# Recognition of glucosamine 6-phosphate N-acetyltransferase by an antibody Fv

An arginine on a β-strand, with a valine and a proline close by, stood out in a largely acidic site on glucosamine 6-phosphate N-acetyltransferase, the animal enzyme that served as the target. No binding was measured in this work, and every structure and outcome was computed.

Target sequence: MSPACGMLLDETPLFEPALLQELDWSSKTVSFSPPISPSQPGEGLVLRPLCTADFNRGFYKVLSQLTTVGDVTPEQFIKKFEHMKKTGDYYVIVVEDTNLGQIVATATLITEHKFIHSCAKRGRVEEVVVSDVCRGKQLGKLLVSTLTLLSKKLDCYKITLECAPKNVAFYTKFSYSASDETYMQCRFFD

Starting Fv: VH: EVQLVESGAEVVKPGASVKMSCKASGYSITSGDLHWIKQTPGQGLEWIGAIRPAFLIISYTQKFKVKATLTSDKSSSTAYMQLSSLTSEDSAVYFCARFEIRGRIYTFYWGQGTSVTVSS VL: DIVMTQSPASLTVSLGQRATISCRASKSVDYNDITLLHWYQQRPGQPPKLLIYLASNLESGVPARFNGSGSGTDFTLNIHPVEEEDAATYYCQHFQPFSSTFGSGTKLEIK

Folding the sequences together gives this model.
């Protein structure tokens, strides 16, 4: 039992929810069948910014489908959340199954500041994850479309991501083009 | 202690609008959802809709999508429901309630109700 | 979408006996092993008061003579032994944040 920890976990959104409400969904580049949108993501589902109460709604369980998450305490999660909120360049969205009070999908948009393009910024999509129990509900498509439009609303000059070669066709549907550039990495841990 | 305090009884003319309030005390309305329920004599309880103020999420039963408008004021921790184009069928007691399932937290609190009488 | 059918509409029970109230959902209210079905007591002039949540869990401060059971589509509220203070109307509720539904109610009278 951790009453103080439970009281620190609340519905404070990571970013202003109005940004999602104000998206021009008519300008999306893909179609949905059946039709869904950020305001109507499917029966019993809501799409919204991350909040700290999502730690207790299985946020890390969903992320663990993608990669190693480690043993994260509520305190570590809240500290990272507050850092991201203060910085203002992180837009984490979630899909909640409101019948169960559980997160079933998430994706992250990061804005990166540049000196190029007249000191512009660009968007970067990271950590797109849909829970295995919610496959077939178009949530991956919804999340990517939502973040693509959000990036436009935030005046990014482009939006980028990296993906496995097998996923190139999926992102091409959203008007992403494969580049000639090679993704390079240098890892500092085993 | 958590309380939901609703505005007082209303007597209104057909065709008019009424706006009632539900003030949360003991917590902020941004910590969850607020629901509105209609009760007519002899007909039981009818769910109208809900608002999640923290995320600007509003949902209505189809029957009430045109009749009711849910809003909130986060600074006063108050939710509102406006009923439009009133008829005698809108005469009822209207409850606000906090219904929420969030992980293992289950919340089921009701206000005292607002009586609305539509009379000519 | 879900219709909650309550029976009987009215029930008269002798003090100390058992009252049994039924609630039937038009389709299952089980979602990933959670049963989203709740029972309320409403006395005249008062708002409803939660008795049972998630089909069978007794709310804090509710006497043990109240018992809820069932799953899927068929649910029962039992009151035994019935006391004079139990005269009220009882409602079942299927709670969905965007589509909550109530049963029509059962009025319990004590003779």
């Amino acid at each position: 039992m951790s009453p103080a920890c439970g009281m620190l976990l609340d519905e404070t959104p990571l970013f202003e929810p109005a940004l999602l409400q104000e998206l021009d969904w008519s300008s999306k580049t893909v179609s949905f069948s059946p039709p869904i949108s950020p305001s109507q993501p499917g029966e019993g589902l809501v799409l919204r910014p991350l909040c700290t109460a999502d730690f207790n709604r299985g946020f890390y369980k969903v992320l663990s489908q993608l990669t190693t998450v480690g043993d994260v305490t509520p305190e570590q999660f809240i500290k990272k959340f507050e850092h991201m909120k203060k910085t203002g360049d992180y837009y984490v969205i979630v899909v909640e199954d409101t019948n169960l009070g559980q997160i079933v999908a998430t994706a992250t948009l990061i804005t990166e500041h540049k000196f190029i393009h007249s000191c512009a910024k660009r968007g970067r999509v990271e950590e797109v994850v849909v829970s295995d129990v919610c496959r077939g509900k178009q949530l991956g498509k919804l999340l990517v479309s939502t973040l693509t439009l959000l990036s436009k609303k935030l005046d990014c000059y482009k939006i980028t991501l990296e993906c496995a070669p097998k996923n190139v066709a999926f992102y091409t549907k959203f008007s992403y083009s494969a580049s000639d550039e090679t993704y390079m990495q240098c890892r500092f841990f085993d | 202690e958590v309380q939901l305090v609703e505005s007082g009884a209303e007597v209104v003319k057909p065709g008019a609008s009424v706006k009632m309030s539900c003030k949360a005390s003991g917590y902020s309305i941004t910590s969850g959802d607020l629901h509105w329920i209609k009760q007519t004599p002899g007909q039981g309880l009818e769910w109208i809709g809900a608002i999640r103020p923290a995320f600007l999420i509003i949902s209505y039963t189809q029957k009430f999508k045109v009749k009711a408008t849910l809003t909130s004021d986060k600074s006063s921790s108050t939710a509102y429901m406006q009923l439009s184009s009133l008829t005698s069928e809108d005469s009822a007691v209207y409850f606000c309630a906090r219904f929420e399932i969030r992980g293992r937290i289950y919340t089921f609190y009701w206000g005292q109700g607002t009586s609305v009488t539509v009379s000519s | 979408d879900i219709v909650m059918t309550q029976s009987p509409a009215s029930l008269t029970v002798s003090l100390g006996q058992r009252a049994t109230i039924s609630c039937r959902a038009s389709k299952s209210v089980d979602y990933n092993d959670i049963t989203l079905l709740h029972w309320y007591q409403q006395r005249p002039g008062q708002p409803p008061k939660l008795l049972i949540y998630l089909a069978s869990n007794l709310e804090s401060g509710v006497p043990a003579r109240f018992n809820g059971s069932g799953s899927g589509t068929d649910f029962t509220l039992n009151i035994h032994p019935v006391e004079e203070e139990d005269a009220a109307t009882y409602y079942c509720q299927h709670f969905q944040p965007f589509s909550s539904t109530f049963g029509s109610g059962t009025k319990l009278e004590i003779k």

Numbering runs sequentially along each chain and follows no antibody scheme. H: and L: mark the binder's heavy and light chains, and residues without a prefix belong to the target. In the starting model, CDR-H2 lay over Arg48, while the light chain met the loop bearing Thr98, Asn99 and Leu100. Each step was compared with the working design, the best one up to that point.

## H:L56R and L:I34L

H:Leu56 in CDR-H2 rested against Gln21, and L:Ile34 in CDR-L1 against Leu100. The model suggested that the two substitutions left affinity lower than before. The variant had no reliable pose, so its contacts could not be read. Either the new charge or the shifted side-chain branch may have disturbed the packing.

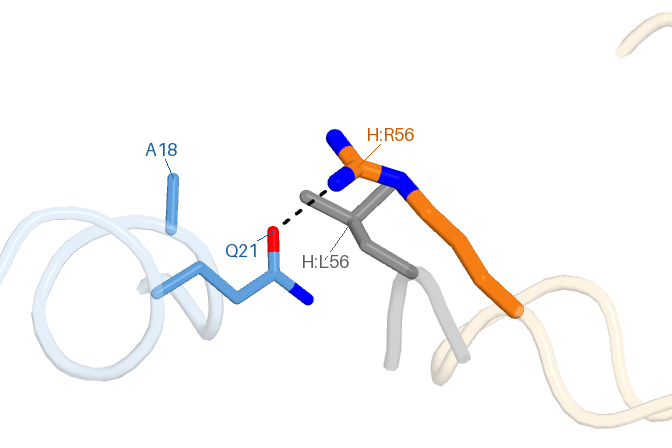
H:L56R near Ala18 and Gln21, with the old side chain in gray, the new one in orange and target residues in blue. Throughout, dashed lines are the polar contacts of just the one model drawn; the discussion ignores those that don't recur across predictions.

## H:G32A and H:I57V

H:Gly32 in CDR-H1 grazed Glu11, and H:Ile57 in CDR-H2 just reached Val46. For this variant, predicted affinity fell relative to the working design. No dependable arrangement emerged, and such faint original contacts did little to explain the loss.

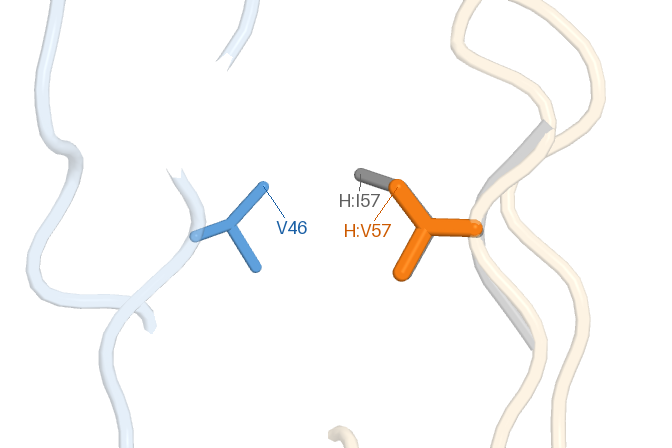
H:I57V beside Val46.

## L:L36K

L:Leu36 in CDR-L1 lay against Asn99. Where lysine replaced it, modelled affinity slipped, and the complex could not be placed with confidence. Although the target was acidic nearby, this position probably suited a compact nonpolar group better than a charge that needed water or a partner.

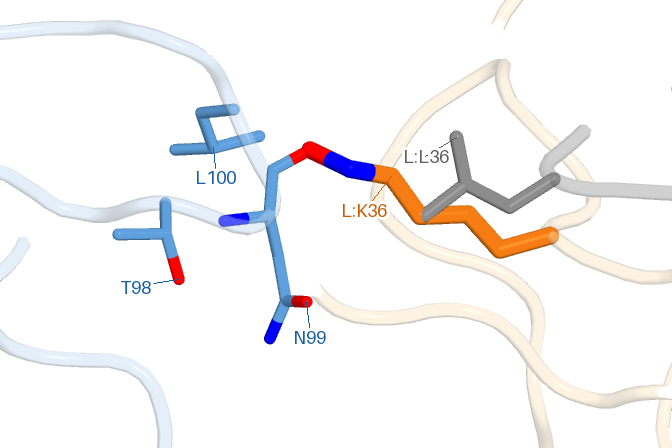
L:L36K with Thr98, Asn99 and Leu100.

## H:L56F and L:Y31R

H:Leu56 touched Gln21, and L:Tyr31 in CDR-L1 leaned on Leu100. When the binder took on phenylalanine and arginine at these positions, the predicted result was a loss of binding. The binding geometry became uncertain. Added bulk in the heavy chain or the loss of a flat ring in the light chain could have been responsible.

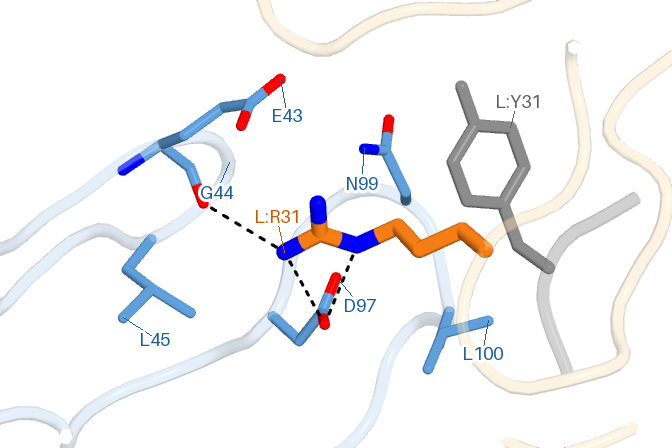
L:Y31R among Glu43, Gly44, Leu45, Asp97, Asn99 and Leu100.

## H:S31D

H:Ser31 in CDR-H1 made only glancing contact with Glu11. The computed outcome of H:S31D was a large gain in binding, and the variant became the working design.

The aspartate brushed Asp10 and Glu11. In CDR-H3, H:Glu100 was no longer close to the like charge of Glu11, while H:Arg102 lost its salt bridge to Glu11 and its packing on Arg57. An acid beside two acids offered no obvious attraction, so the benefit may have been indirect, through a rearrangement that eased repulsion elsewhere. In this design L:Tyr31 also hydrogen-bonded to Asp97.

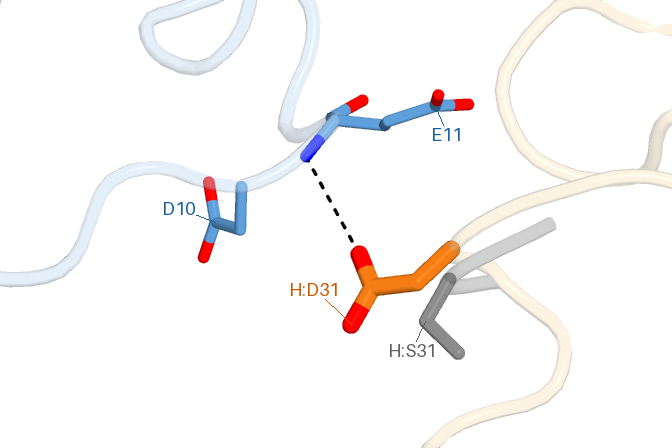
H:S31D next to Asp10 and Glu11.

## H:F55Y and H:I101P

H:Phe55 in CDR-H2 nestled among Glu11, Pro13, Arg48, Pro49 and Cys51, and H:Ile101 in CDR-H3 touched Asn99. For this binder, the pair was predicted to hinder binding severely. No credible pose was found. The tyrosine hydroxyl may have lacked room, or proline may have bent CDR-H3 out of shape.

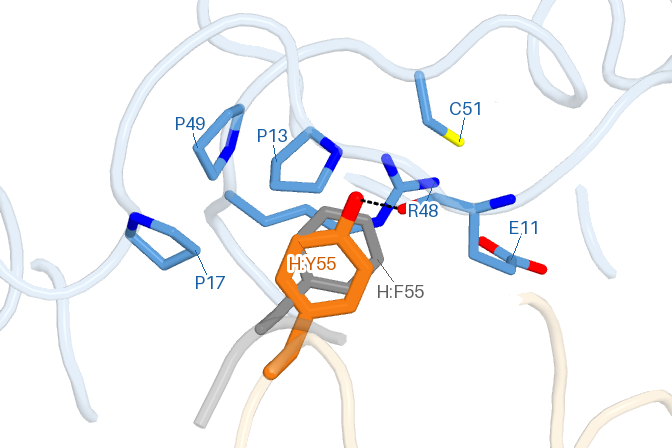
H:F55Y among Glu11, Pro13, Pro17, Arg48, Pro49 and Cys51.

## H:F55T and L:I34M

H:Phe55 occupied the patch around Arg48, and L:Ile34 met Leu100. The model suggested that these substitutions left affinity far lower, with the orientation of the Fv unresolved. A small, polar threonine could hardly have covered the same surface as a phenyl ring, although the flexible methionine may have contributed too.

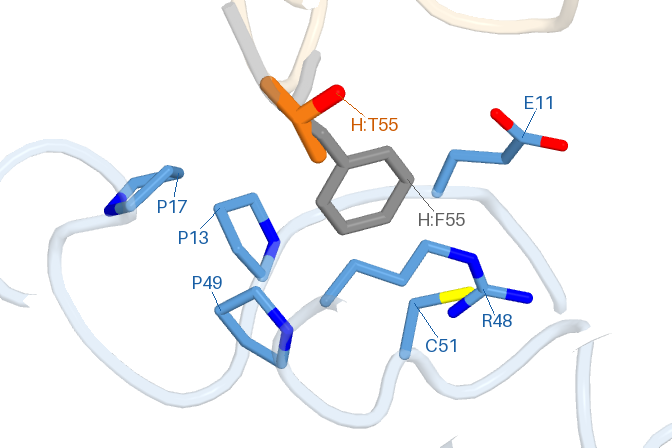
H:F55T laid onto the earlier pose, with Glu11, Pro13, Pro17, Arg48, Pro49 and Cys51.

## H:I101Y and L:Y31M

H:Ile101 contacted Asn99, while L:Tyr31 hydrogen-bonded to Asp97 and lay across Asp97, Asn99 and Leu100. For the double variant, computed affinity fell sharply, and no trustworthy complex was obtained. Methionine had neither the ring nor the hydroxyl of tyrosine, and the larger residue in CDR-H3 may also have crowded Asn99.

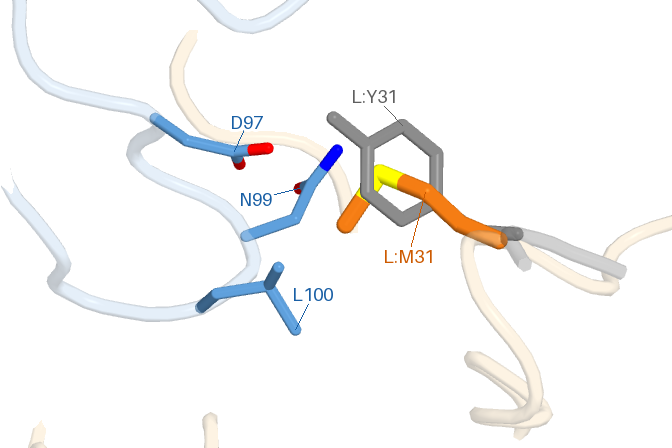
L:Y31M laid onto the earlier pose, with Asp97, Asn99 and Leu100.

## L:Y31R and L:L36Q

Both L:Tyr31 and L:Leu36 touched Asn99, and the tyrosine also engaged Asp97 and Leu100. Where both substitutions were made, predicted affinity dropped steeply and the pose was left in doubt. Arginine could in principle have paired with Asp97, but two polar, flexible side chains probably made poor replacements for the original packing surface.

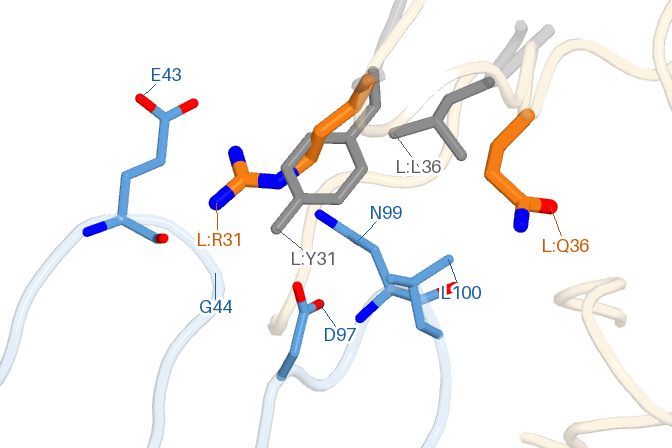
L:Y31R and L:L36Q laid onto the earlier pose, with Glu43, Gly44, Asp97, Asn99 and Leu100.

## H:R52E and L:Y31K

H:Arg52 in CDR-H2 formed a salt bridge with Glu96, close to the like charge of Arg48, and L:Tyr31 held the loop at Asp97. When the binder took on both substitutions, the modelled result was a heavy loss of binding, without a settled pose. Charge reversal might have suited Arg48, but would have set an acid against Glu96. The simultaneous loss of the tyrosine prevented assigning the effect to either change.

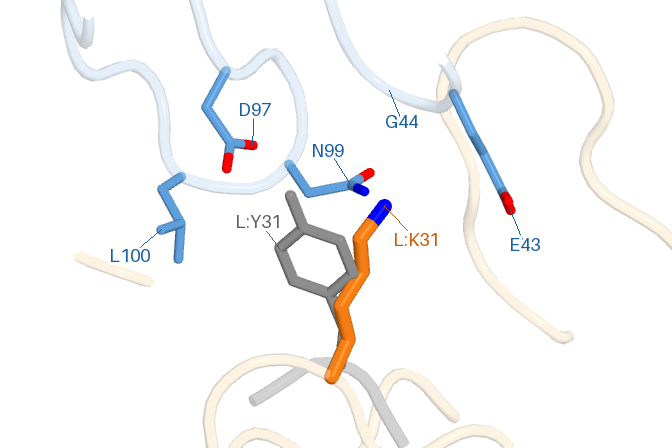
L:Y31K laid onto the earlier pose, with Glu43, Gly44, Asp97, Asn99 and Leu100.

## L:F98L

L:Phe98 in CDR-L3 rested on Val46 and Thr98. The predicted outcome of L:F98L was a large loss of binding, and the variant could not be positioned reliably. Since leucine was also hydrophobic and nothing else changed, the reach or flatness of the ring appeared to matter.

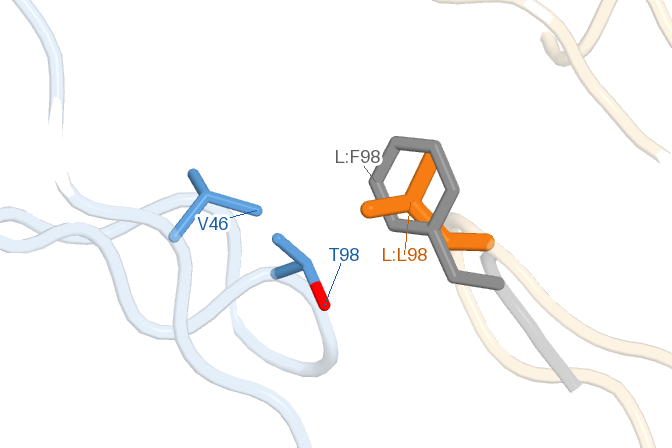
L:F98L laid onto the earlier pose, with Val46 and Thr98.

## H:Y106R and L:Q96E

H:Tyr106 in CDR-H3 hydrogen-bonded to the backbone of Asn99, and L:Gln96 in CDR-L3 lay against the same residue. For this binder, the two substitutions helped predicted binding, and both entered the working design.

H:Arg106 made no lasting contact with the target. L:Glu96 kept the packing on Asn99 but sat near the like charge of Glu43, and H:Arg102 regained its salt bridge with Glu11. That restored pair may have helped, but the local contacts did not explain the gain, and neither substitution could be credited alone.

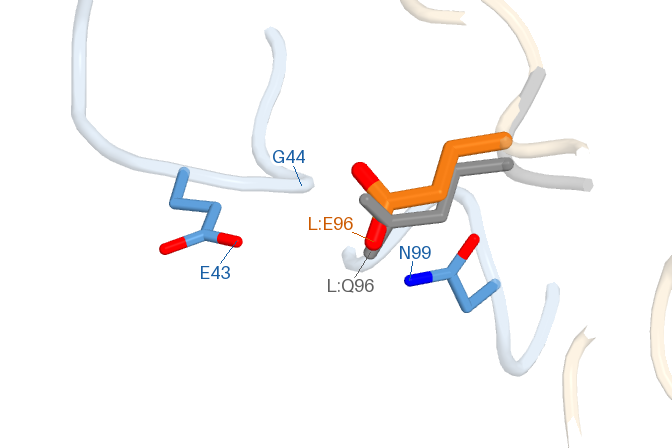
L:Q96E with Glu43, Gly44 and Asn99.

## H:D33I and L:N32K

H:Asp33 in CDR-H1 had no stable partner on the target, and L:Asn32 in CDR-L1 skimmed Leu100. The model suggested that the pair left affinity higher than before, and both were carried forward.

H:Ile33 also stayed clear of the target, whereas L:Lys32 packed against Leu100, presumably through its methylene groups. H:Arg52 took over the salt bridge to Glu11 from H:Arg102, though it now lay near Arg57, and H:Asp31 came close to Asp10. Better packing, or a less negative binder facing an acidic site, could have outweighed those repulsions.

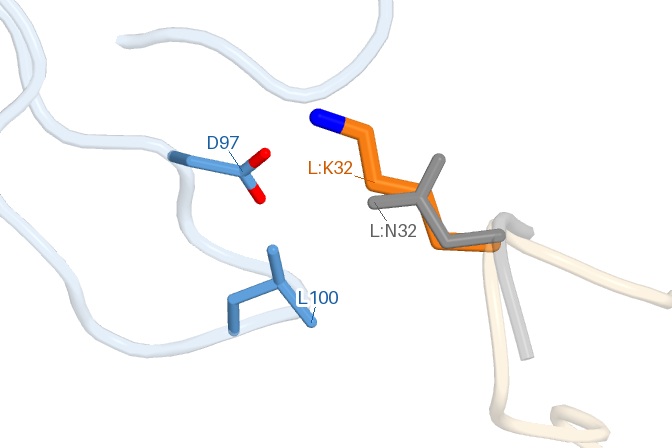
L:N32K with Asp97 and Leu100.

## H:A54W and H:I57F

In CDR-H2, H:Ala54 touched Glu11 and H:Ile57 touched Val46. For the doubly aromatic variant, predicted affinity stayed about level, and the working design was kept.

H:Trp54 spread over Glu11, Thr12 and Pro13, and H:Phe57 reached both Val46 and Arg48. At Leu100, H:Ile101 gained packing and H:Gly103 a backbone hydrogen bond. However, L:Tyr31 exchanged its contact with Leu100 for one with Glu43, and H:Leu56 lost contact with Pro17. Gains and losses seemed to cancel.

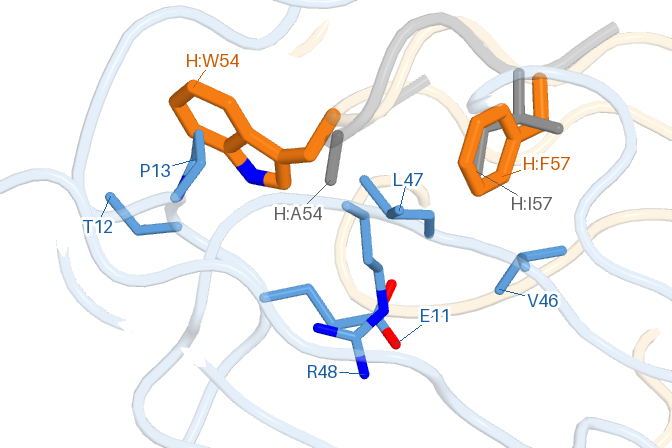
H:A54W and H:I57F with Glu11, Thr12, Pro13, Val46, Leu47 and Arg48.

## H:D31E and H:F55L

H:Asp31 sat near Asp10, and H:Phe55 still filled its patch beside Arg48. Where glutamate and leucine replaced them, computed affinity fell a long way.

H:Glu31 had no steady contact with the target. H:Leu55 retained Glu11, Pro13 and Arg48 but no longer reached Pro49 or Cys51, and added packing by H:Ile57 on Arg48 and L:Phe98 on Thr98 did not compensate. Incomplete filling of the patch was a plausible cause, although the longer acid may also have undone the benefit of H:Asp31.

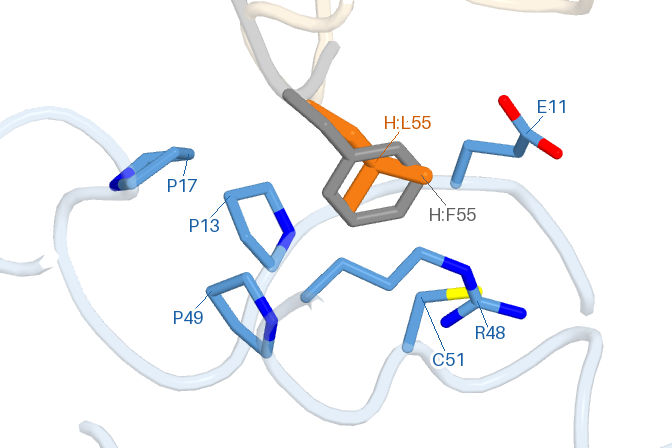
H:F55L among Glu11, Pro13, Pro17, Arg48, Pro49 and Cys51.

## The resulting design

The best design carried H:S31D, H:D33I, H:Y106R, L:N32K and L:Q96E. It was predicted to bind far better than the starting Fv, with a confidently modelled interface.

Final Fv: VH: EVQLVESGAEVVKPGASVKMSCKASGYSITDGILHWIKQTPGQGLEWIGAIRPAFLIISYTQKFKVKATLTSDKSSSTAYMQLSSLTSEDSAVYFCARFEIRGRIRTFYWGQGTSVTVSS VL: DIVMTQSPASLTVSLGQRATISCRASKSVDYKDITLLHWYQQRPGQPPKLLIYLASNLESGVPARFNGSGSGTDFTLNIHPVEEEDAATYYCQHFEPFSSTFGSGTKLEIK

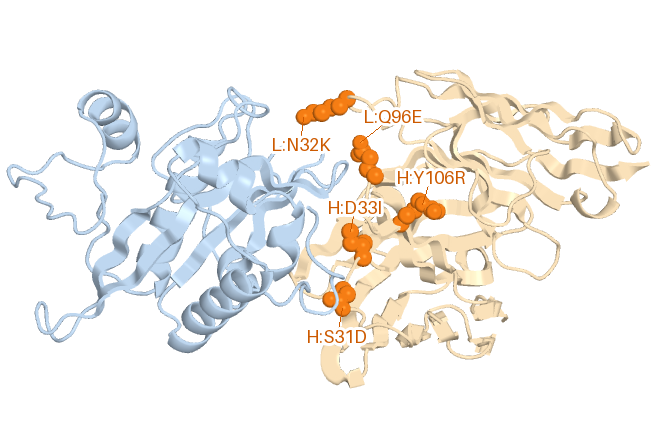
The final complex, with the target in pale blue, the binder in pale orange and side chains that differ from the start as orange spheres.

## What the target asked of a binder

The predictions favored an interface resting on aromatic side chains: H:Phe55 between Pro13, Arg48, Pro49 and Cys51, L:Phe98 on Val46, and L:Tyr31 across Asp97, Asn99 and Leu100, with a hydrogen bond to Asp97. Every variant that replaced one of them fared worse, although only L:Phe98 was tested alone.

Around these rings, the models favored retaining aliphatic packing from H:Leu56, L:Ile34 and L:Leu36, and a positive charge at H:Arg52 to pair with Glu11 and Glu96. The predicted gains came from lightly engaged positions: aspartate at H:31, isoleucine at H:33 together with lysine at L:32, and arginine at H:106 together with glutamate at L:96.

The predictions argued against shrinking the rings, placing lysine at L:36, or trading packing residues for basic ones merely because the site was acidic. Extra aromatic bulk at H:54 and H:57 was tolerated but brought no expected advantage.